# Stepwise edits to a nanobody against a SURP motif domain-containing protein

The target is a SURP motif domain-containing protein from Bilateria, shown here as a sequence that may be one domain of it.

Target sequence: MPSIDVIQTPIEDGKLTTEEVPTTKPSIGIIYPPPEVRNIVDKTASFVARNGPEFENRIRQNEVNNPKFNFLQPTDAYHGYYQHKVEEFKQGRGTL

Starting nanobody: EVQLVESGGGLVQAGGSLRLSCVASGISDDLLFIAWYRQPPGNERDWVATILGSVGPYADSVKGRFTVSRDNAKNTLYLQMNSLEPEDTATYYCWDDMAGIWGQGTLVTVSS

Predicted complex (target, then binder):
């Protein structure tokens, strides 16, 4: 079964926000996507980890109107998960 | 289930060009992760290029000579092969990474 090689390169995880509310706890963390979205995100992250940020920018620009790639935009709810997966693949800990 | 059918192979002189097609049928798949591989005679399949959405990385041996593209209206992915060399002789396959499905292959022979 052929597969695309997984590579690891450094990238920072999405940053935790500071807690500001004295009485309610803000959520800090990565929003976990459902399986179909996750499959696309993980495969994209493995390619980006292997090919670098210039390649990522090309996908982001070319697929800007494709909802399947919304996670490439910083404003998307799954962007943090995506960035985490890129870092995992860069470090050799990612799985597809 | 997805089915992939490659076409466009044939005999071409060195320096020539061919365009291969990979037509997908029976699908609900967006064809987001389609790859081209090739199998030279008596050898194993080698990765050639991947179409990730509409953009693809290429193997070093084909960079600058091969280009991938797609036509979503026809559920078709293309491999444009220019400046062909005898070492490009192989059976070319498309692979749908999401579905885990190979096409049947199309033979390209580049004569010197």
């Amino acid at each position: 079964m052929p597969s695309i090689d997984v590579i690891q390169t450094p990238i920072e995880d999405g940053k935790l926000t500071t807690e500001e509310v004295p009485t309610t706890k803000p959520s800090i963390g990565i929003i976990y996507p459902p399986p179909e979205v996750r499959n696309i995100v993980d495969k994209t992250a493995s390619f980006v980890a292997r090919n670098g940020p210039e390649f990522e920018n090309r996908i982001r620009q070319n697929e800007v109107n494709n909802p399947k790639f919304n996670f490439l935009q910083p404003t998307d709810a799954y962007h943090g998960y995506y960035q985490h997966k890129v870092e995992e693949f860069k470090q050799g800990r990612g799985t597809l | 289930e997805v089915q992939l059918v490659e076409s466009g192979g044939g005999l071409v002189q060195a320096g020539g060009s061919l365009r291969l097609s990979c037509v997908a049928s029976g699908i609900s798949d967006d064809l987001l992760f389609i790859a081209w591989y090739r199998q030279p005679p008596g050898n194993e399949r080698d990765w050639v290029a991947t179409i990730l959405g509409s953009v693809g990385p290429y193997a070093d041996s084909v960079k600058g000579r091969f280009t991938v593209s797609r036509d979503n209206a026809k559920n078709t992915l293309y491999l444009q092969m220019n400046s062909l060399e005898p070492e490009d002789t192989a059976t070319y396959y498309c692979w749908d990474d999401m579905a885990g499905i190979w096409g049947q292959g199309t033979l390209v022979t580049v004569s010197s």

Both the structures and the effects on binding are computed estimates, and no experiment has yet tested them.

## 1. Pro57Asn

The parent sequence, meaning the best design so far, was here the starting nanobody; residues are numbered sequentially along each chain. The edit replaced Pro57 in CDR2, which packed against target Phe47 and Phe55. The edited design ranked higher and became the parent sequence. Asn57 kept its contact with Phe55, lost the one with Phe47, and formed a hydrogen bond to target Asn51. Nearby, Val55 gained packing on Ile59, and the backbone of Gly56 hydrogen-bonded to Arg58. A likely reason is that asparagine's polar amide can pair with Asn51, which proline's side chain cannot do.

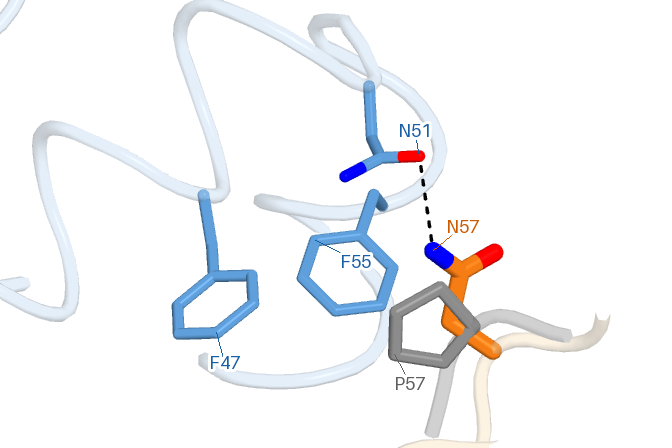
Pro57Asn, with the old side chain in gray, the new one in orange and target residues Phe47, Asn51 and Phe55 in blue. Dashes in these pictures mark polar contacts in a single prediction; the description keeps to bonds found in a majority of the models.

## 2. Gly53Lys

Gly53, also in CDR2, made only slight contact with target Glu63 and Phe69. Replacing it with lysine made the design rank far lower, so the parent sequence was kept. Lys53 did pack against Glu63 and Phe69, but neighboring Ser54 lost both of its hydrogen bonds to Glu63, and Leu32 lost its packing on Lys68. The long side chain probably needed room that glycine had left free, at the expense of its neighbors' contacts.

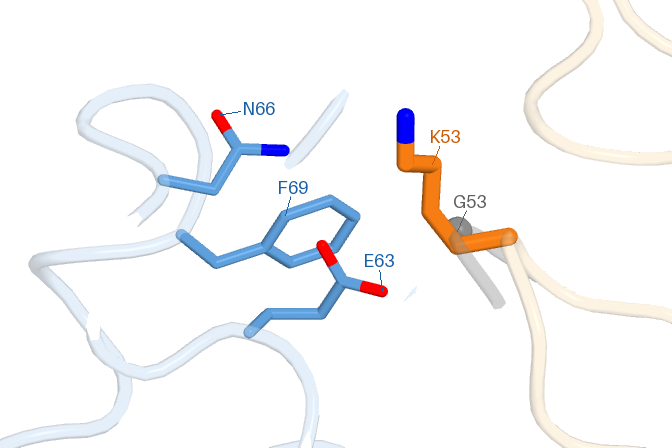
Gly53Lys beside target residues Glu63, Asn66 and Phe69.

## 3. Leu52Ile

Leu52 sat in CDR2 against target Phe47 and Phe69. The edit exchanged it for isoleucine, a side chain of the same size and similar greasiness but different branching. Predicted affinity rose by a large margin, and Ile52 entered the parent sequence. It packed on Phe47 and Phe69 as before and also on Phe55. Since size and polarity barely changed, the shape of the side chain is the likeliest explanation.

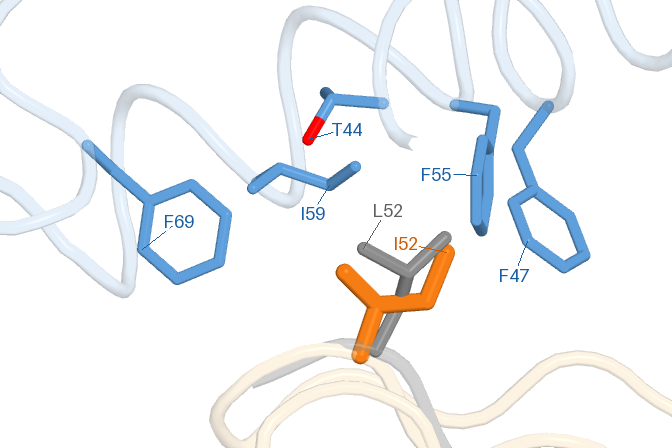
Leu52Ile beside target residues Thr44, Phe47, Phe55, Ile59 and Phe69.

## 4. Phe33Tyr, Ile52Phe, Ser54Asp and Asp97Ser

Four edits were made together. In the parent sequence, Phe33 of CDR1 packed on target Ile40, Lys43, Thr44 and Phe47, and Ile52 packed on Phe47, Phe55 and Phe69. Ser54 held Glu63 through hydrogen bonds from both backbone and side chain, while Asp97 of CDR3 formed a salt bridge with Lys43. The combination ranked far lower and was dropped. No reliable placement on the target was predicted, so there are no new contacts to read. Asp54 would have put a negative charge near Glu63, and Ser97 gave up the charge that paired with Lys43; either may have hurt, but the edits cannot be separated.

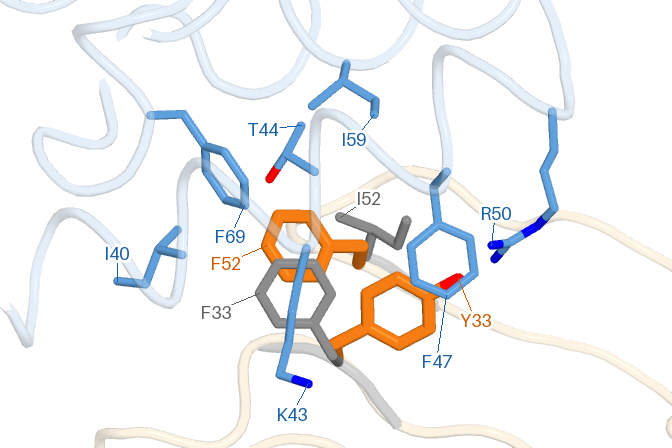
Phe33Tyr and Ile52Phe, with the variant laid onto the earlier design's pose, near target residues Ile40, Lys43, Thr44, Phe47, Arg50, Ile59 and Phe69.

## 5. Gly100Glu

Gly100, in CDR3, had no steady contact with the target. Its replacement by glutamate left the ranking essentially unchanged, and the parent sequence stayed as it was. Glu100 made no steady contact either, which fits the flat result. The only gain was packing of Val55 on target Phe55.

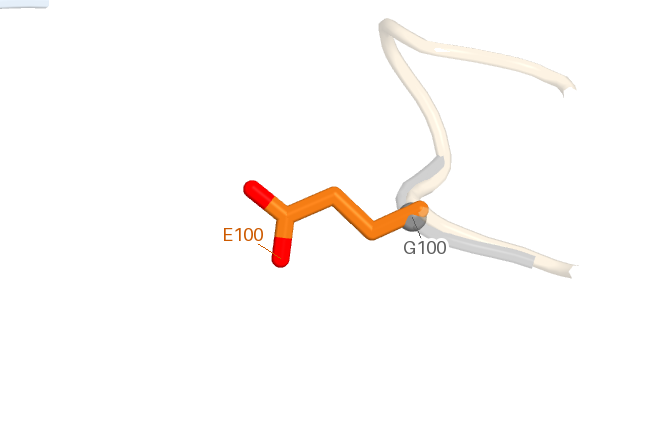
Gly100Glu, with no target residue close enough to be drawn.

## 6. Gly56Pro, Asp97Glu, Met98Leu and Gly100Glu

This step combined four edits. Gly56 made a backbone hydrogen bond to target Arg58, Asp97 a salt bridge with Lys43, and Met98 packed on Asn39, Ile40 and Lys43; Gly100 had no steady contact. Together the edits ranked higher, and all four were carried forward. Pro56 kept the backbone bond to Arg58. Glu97 packed on Lys43 and bonded to it through its backbone, while Glu100 now supplied the salt bridge to Lys43. Leu98 packed on Asn39 and Ile40 and gained a backbone hydrogen bond to Asn39. There were losses too: Asp30 no longer bridged to Lys68, and Leu32 and Phe33 let go of Ile40. A second acidic residue near Lys43 may have helped, but no single edit can be credited.

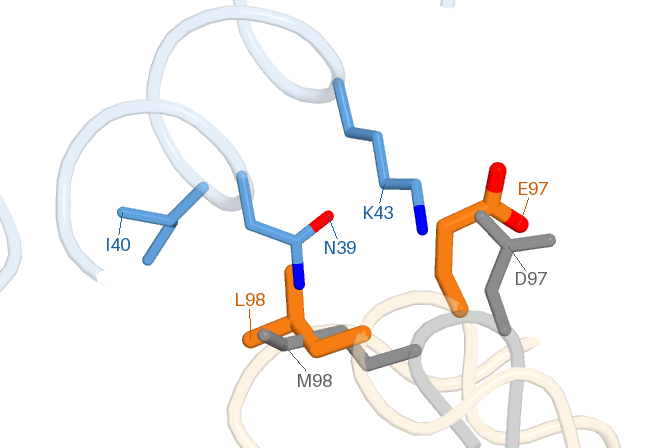
Met98Leu and Asp97Glu beside target residues Asn39, Ile40 and Lys43.

## 7. Ile52Val, Gly53Pro, Ser54Arg and Glu97Val

Again four positions changed at once. Ile52 packed on target Phe47, Phe55, Ile59 and Phe69; Gly53 lay lightly against Glu63 and Phe69; Ser54 hydrogen-bonded to Glu63; and Glu97 engaged Lys43. The result ranked far lower, and the parent sequence was retained. The model gave no dependable pose, so contacts cannot explain the drop. Proline at 53, which stiffens the backbone, and the loss of the charge at 97 are both possible causes.

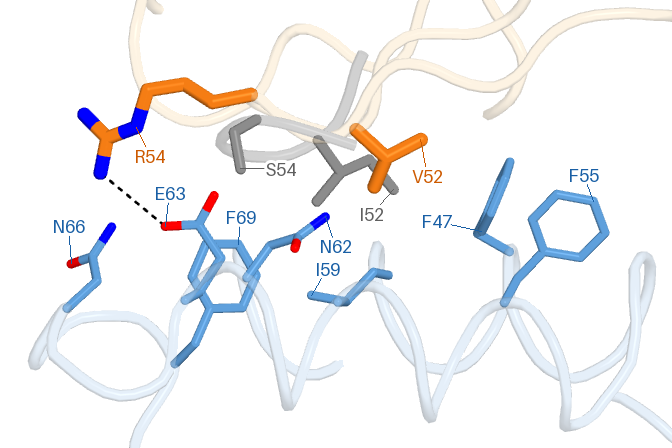
Ile52Val and Ser54Arg beside target residues Phe47, Phe55, Ile59, Asn62, Glu63, Asn66 and Phe69.

## 8. Leu32Met, Ser54Arg, Asn57Ile and Glu97Asp

In the parent sequence, Leu32 packed on target Lys68, Ser54 hydrogen-bonded to Glu63, Asn57 packed on Phe47 and Phe55 while bonding to Asn51, and Glu97 held Lys43. With all four replaced, the design ranked about level with its parent and was not adopted. Arg54 formed a salt bridge with Glu63 and a side-chain hydrogen bond to the backbone of Asn62. Asp97 added a salt bridge to Lys43. Against that, Ile57 packed on Phe47, Asn51 and Phe55 but lost the hydrogen bond, and Met32 touched its surroundings only lightly. Gains and losses may have offset one another.

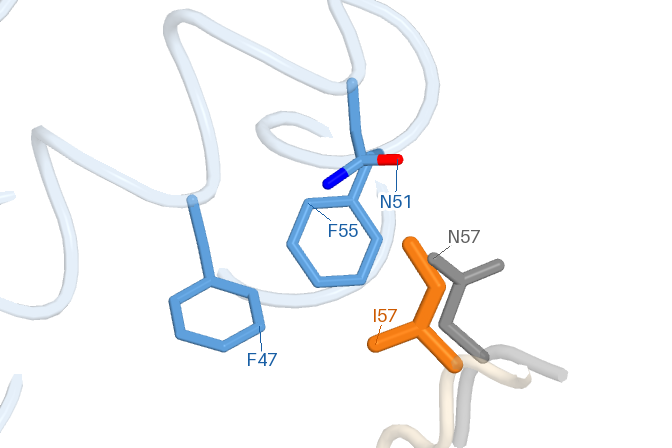
Asn57Ile beside target residues Phe47, Asn51 and Phe55.

## 9. Ile52Met

Ile52 was tested alone, starting from its packing on target Phe47, Phe55, Ile59 and Phe69. With methionine there, predicted affinity fell, and isoleucine stayed. Met52 kept all four contacts and added Thr44, while Leu32 gained Phe69. The contact list therefore does not account for the decline; methionine's longer, more flexible chain may have fitted less well.

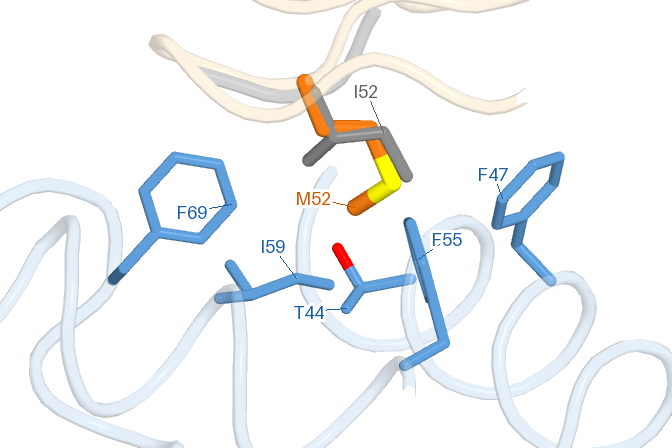
Ile52Met beside target residues Thr44, Phe47, Phe55, Ile59 and Phe69.

## 10. Phe33Tyr

Phe33 packed on target Lys43, Thr44 and Phe47. The edit added only a hydroxyl group to its ring. The design ranked lower, and the parent sequence did not change. Tyr33 kept Lys43 but lost Thr44 and Phe47, although Leu32 picked up Phe69. The polar hydroxyl was probably unwelcome in this largely greasy contact.

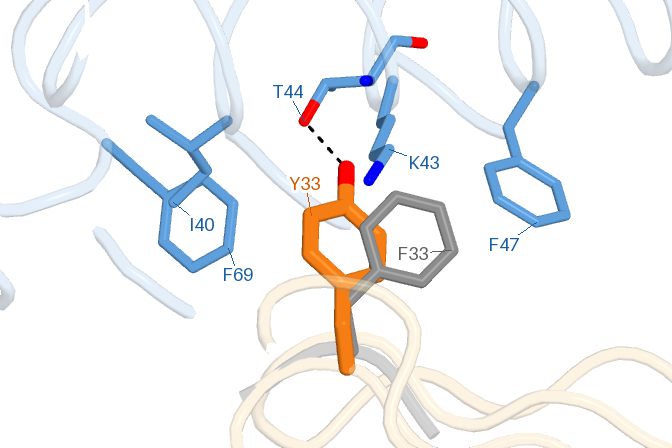
Phe33Tyr beside target residues Ile40, Lys43, Thr44, Phe47 and Phe69.

## 11. Phe33Ala

At the same position, alanine removed the whole ring that had covered target Lys43, Thr44 and Phe47. The modelled interface deteriorated badly, and Phe33 was kept. Ala33 made only slight contact with Ile40, and Asn57 lost its packing on Phe47. New salt bridges from Asp30 to Lys68 and from Glu97 to Lys43 did not make up for this, nor did new packing of Glu97 on Phe47. The lost bulk is the likely cause.

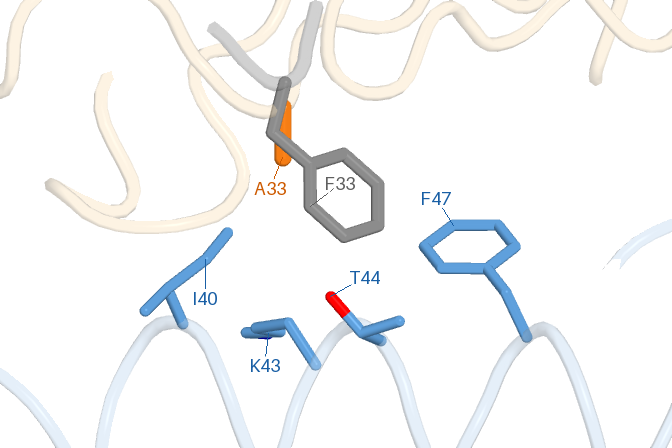
Phe33Ala beside target residues Ile40, Lys43, Thr44 and Phe47.

## 12. Ile34Met, Ile52Leu, Asn57His and Leu98Met

Ile34, in CDR1, had no steady target contact. Ile52 packed on target Phe47, Phe55, Ile59 and Phe69; Asn57 packed on Phe47 and Phe55 and bonded to Asn51; Leu98 packed on Asn39 and Ile40, with a backbone bond to Asn39. The four edits together made next to no difference to the ranking, and the parent sequence stood. Leu52 lost Phe47, whereas His57 kept the bond to Asn51 and packed on it too. Met98 added a backbone bond to Lys43, and Leu32 gained Ile40 and Phe69. Any individual effects are hidden in the sum.

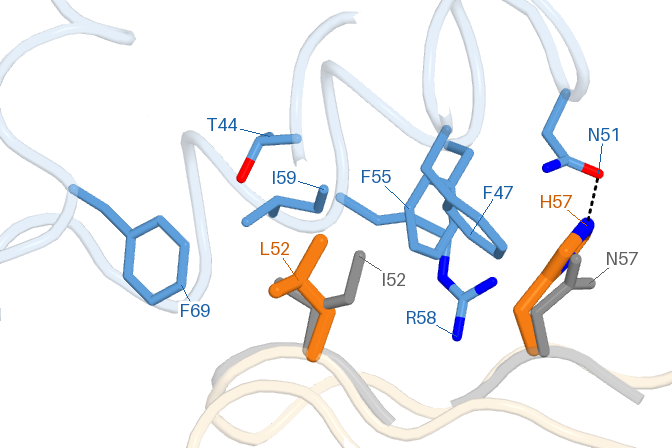
Ile52Leu and Asn57His beside target residues Thr44, Phe47, Asn51, Phe55, Arg58, Ile59 and Phe69.

## 13. Leu98Asp

Leu98 packed on target Asn39 and Ile40 and made a backbone hydrogen bond to Asn39. Changing it to aspartate sent the design far down the ranking, and leucine was retained. Asp98 found polar partners, with a hydrogen bond to Asn39 and a salt bridge to Lys43, but it lost the packing on Ile40. Glu100 also lost its salt bridge to Lys43, and Asn57 its packing on Phe47. A charged group was probably a poor substitute for a greasy one beside Ile40.

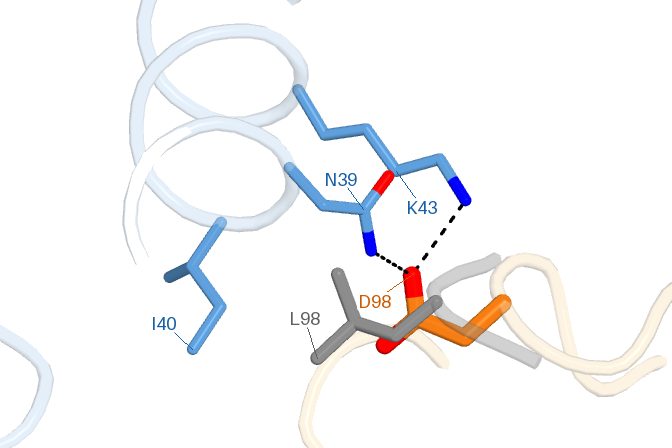
Leu98Asp beside target residues Asn39, Ile40 and Lys43.

## 14. Ile52Val

Here Ile52, still packed on target Phe47, Phe55, Ile59 and Phe69, was shortened to valine on its own. The ranking hardly moved, and the parent sequence kept isoleucine. Val52 lost Phe47 but held the other three, and Leu98 gained packing on Lys43. Valine is also greasy and branches at the same point as isoleucine, which may be why it was tolerated.

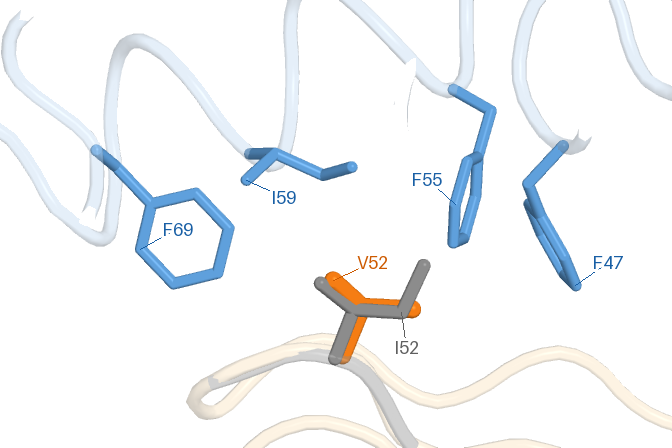
Ile52Val beside target residues Phe47, Phe55, Ile59 and Phe69.

## 15. Phe33Met, Thr50Lys, Val55Pro and Pro56Val

Phe33 covered target Lys43, Thr44 and Phe47, and Thr50 packed on Phe47. Val55 touched Phe55, Arg58, Ile59 and Asn62, while Pro56 made its backbone bond to Arg58. Changing all four gave a design that ranked far lower, so none was adopted. The predicted placement was too uncertain to interpret. Lys50 would have brought a charge toward greasy Phe47, one plausible problem among several.

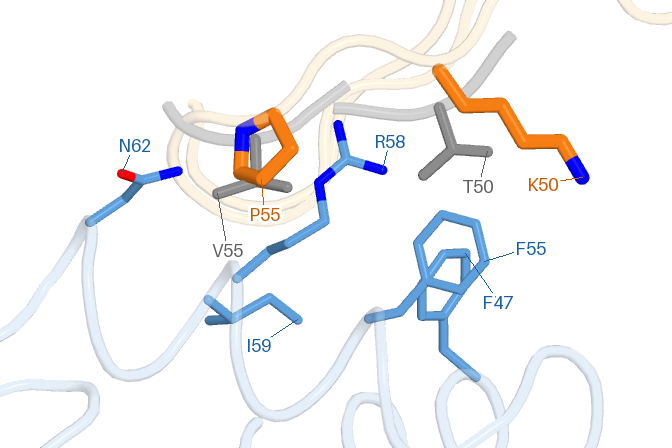
Val55Pro and Thr50Lys beside target residues Phe47, Phe55, Arg58, Ile59 and Asn62.

## 16. Glu97Asp

Glu97 packed on target Lys43 and bonded to it through its backbone. Shortening it to aspartate, with the charge unchanged, lowered the ranking, and glutamate remained. Asp97 kept both contacts and added a salt bridge to Lys43, but Glu100 lost its own. Leu98 lost its backbone bond to Asn39, and Asn57 its packing on Phe47, despite new packing by Leu32, Phe33 and Leu98. The shorter side chain may have suited the surrounding contacts less well.

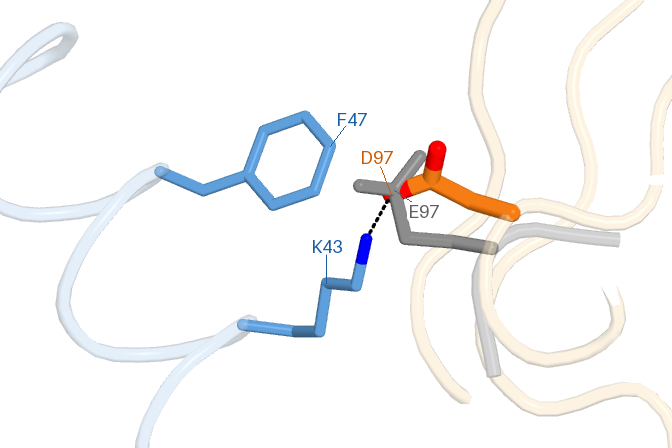
Glu97Asp beside target residues Lys43 and Phe47.

## 17. Ser54Arg and Asn57Gln

Ser54 hydrogen-bonded to target Glu63 through both backbone and side chain; Asn57 packed on Phe47 and Phe55 and bonded to Asn51. With both replaced, the modelled interface improved, and the pair joined the parent sequence. Arg54 kept the backbone bond, added a salt bridge to Glu63 and packed on Asn62. Gln57 preserved all of asparagine's contacts, and the binder's framework Trp47 gained packing on target Phe47. Opposite charges at Arg54 and Glu63 offer a sensible reason, though the two edits were not tested apart.

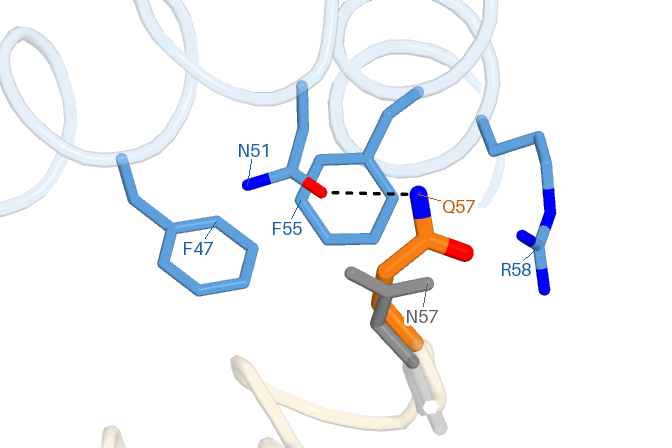
Asn57Gln beside target residues Phe47, Asn51, Phe55 and Arg58.

## 18. Arg54Lys and Glu97Arg

Arg54 bridged to target Glu63 and packed on Asn62, while Glu97 engaged Lys43. The two edits kept a positive charge at 54 but reversed the charge at 97. The design ranked far lower, and the parent sequence was left alone. No trustworthy pose emerged. Arg97 would have faced Lys43 with a like charge, a probable but unisolated cause.

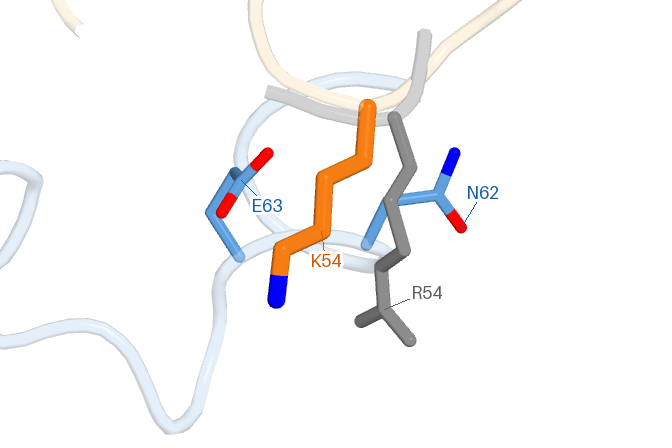
Arg54Lys beside target residues Asn62 and Glu63.

## The best design

The best design overall was the one from step 17, which ranked far higher than the starting nanobody. It differs from the start by Leu52Ile, Ser54Arg, Gly56Pro, Pro57Gln, Asp97Glu, Met98Leu and Gly100Glu.

Best sequence: EVQLVESGGGLVQAGGSLRLSCVASGISDDLLFIAWYRQPPGNERDWVATIIGRVPQYADSVKGRFTVSRDNAKNTLYLQMNSLEPEDTATYYCWDELAEIWGQGTLVTVSS

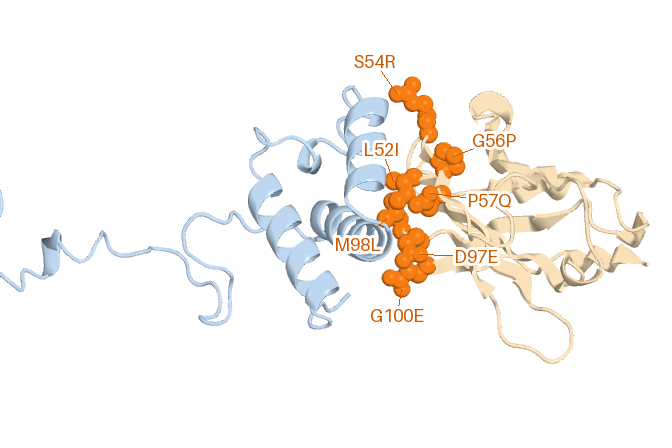
The whole final complex, with the target in pale blue, the binder in pale orange and the side chains that differ from the start as orange spheres.

## What this target wants from a binder

The predictions favor a greasy center with charged residues around it. Position 52 faces target Phe47, Phe55, Ile59 and Phe69 and wants a branched aliphatic side chain: isoleucine was best, valine nearly equal and methionine worse. Position 33 needs a full aromatic ring without a hydroxyl, since tyrosine lowered the ranking and alanine lowered it far more. Position 98 should stay greasy beside Ile40; aspartate there was costly even with new polar contacts.

At position 57, a polar side chain that reaches Asn51 is favored over proline. Asparagine showed this alone, while glutamine did well only as part of a pair. Near Lys43, glutamate at 97 is preferred to aspartate, and glutamate at 100 can add a salt bridge, though alone it changed little. Arginine at 54 suits Glu63, but its benefit was never isolated.

Position 53 is best left as glycine, because lysine there was strongly unfavorable. The predictions also advise caution with a positive charge at 97, an acid at 54, or lysine at 50, though each was tried only alongside other edits. A new contact is not enough by itself: several edits gained one and still ranked lower, often as neighboring contacts were lost.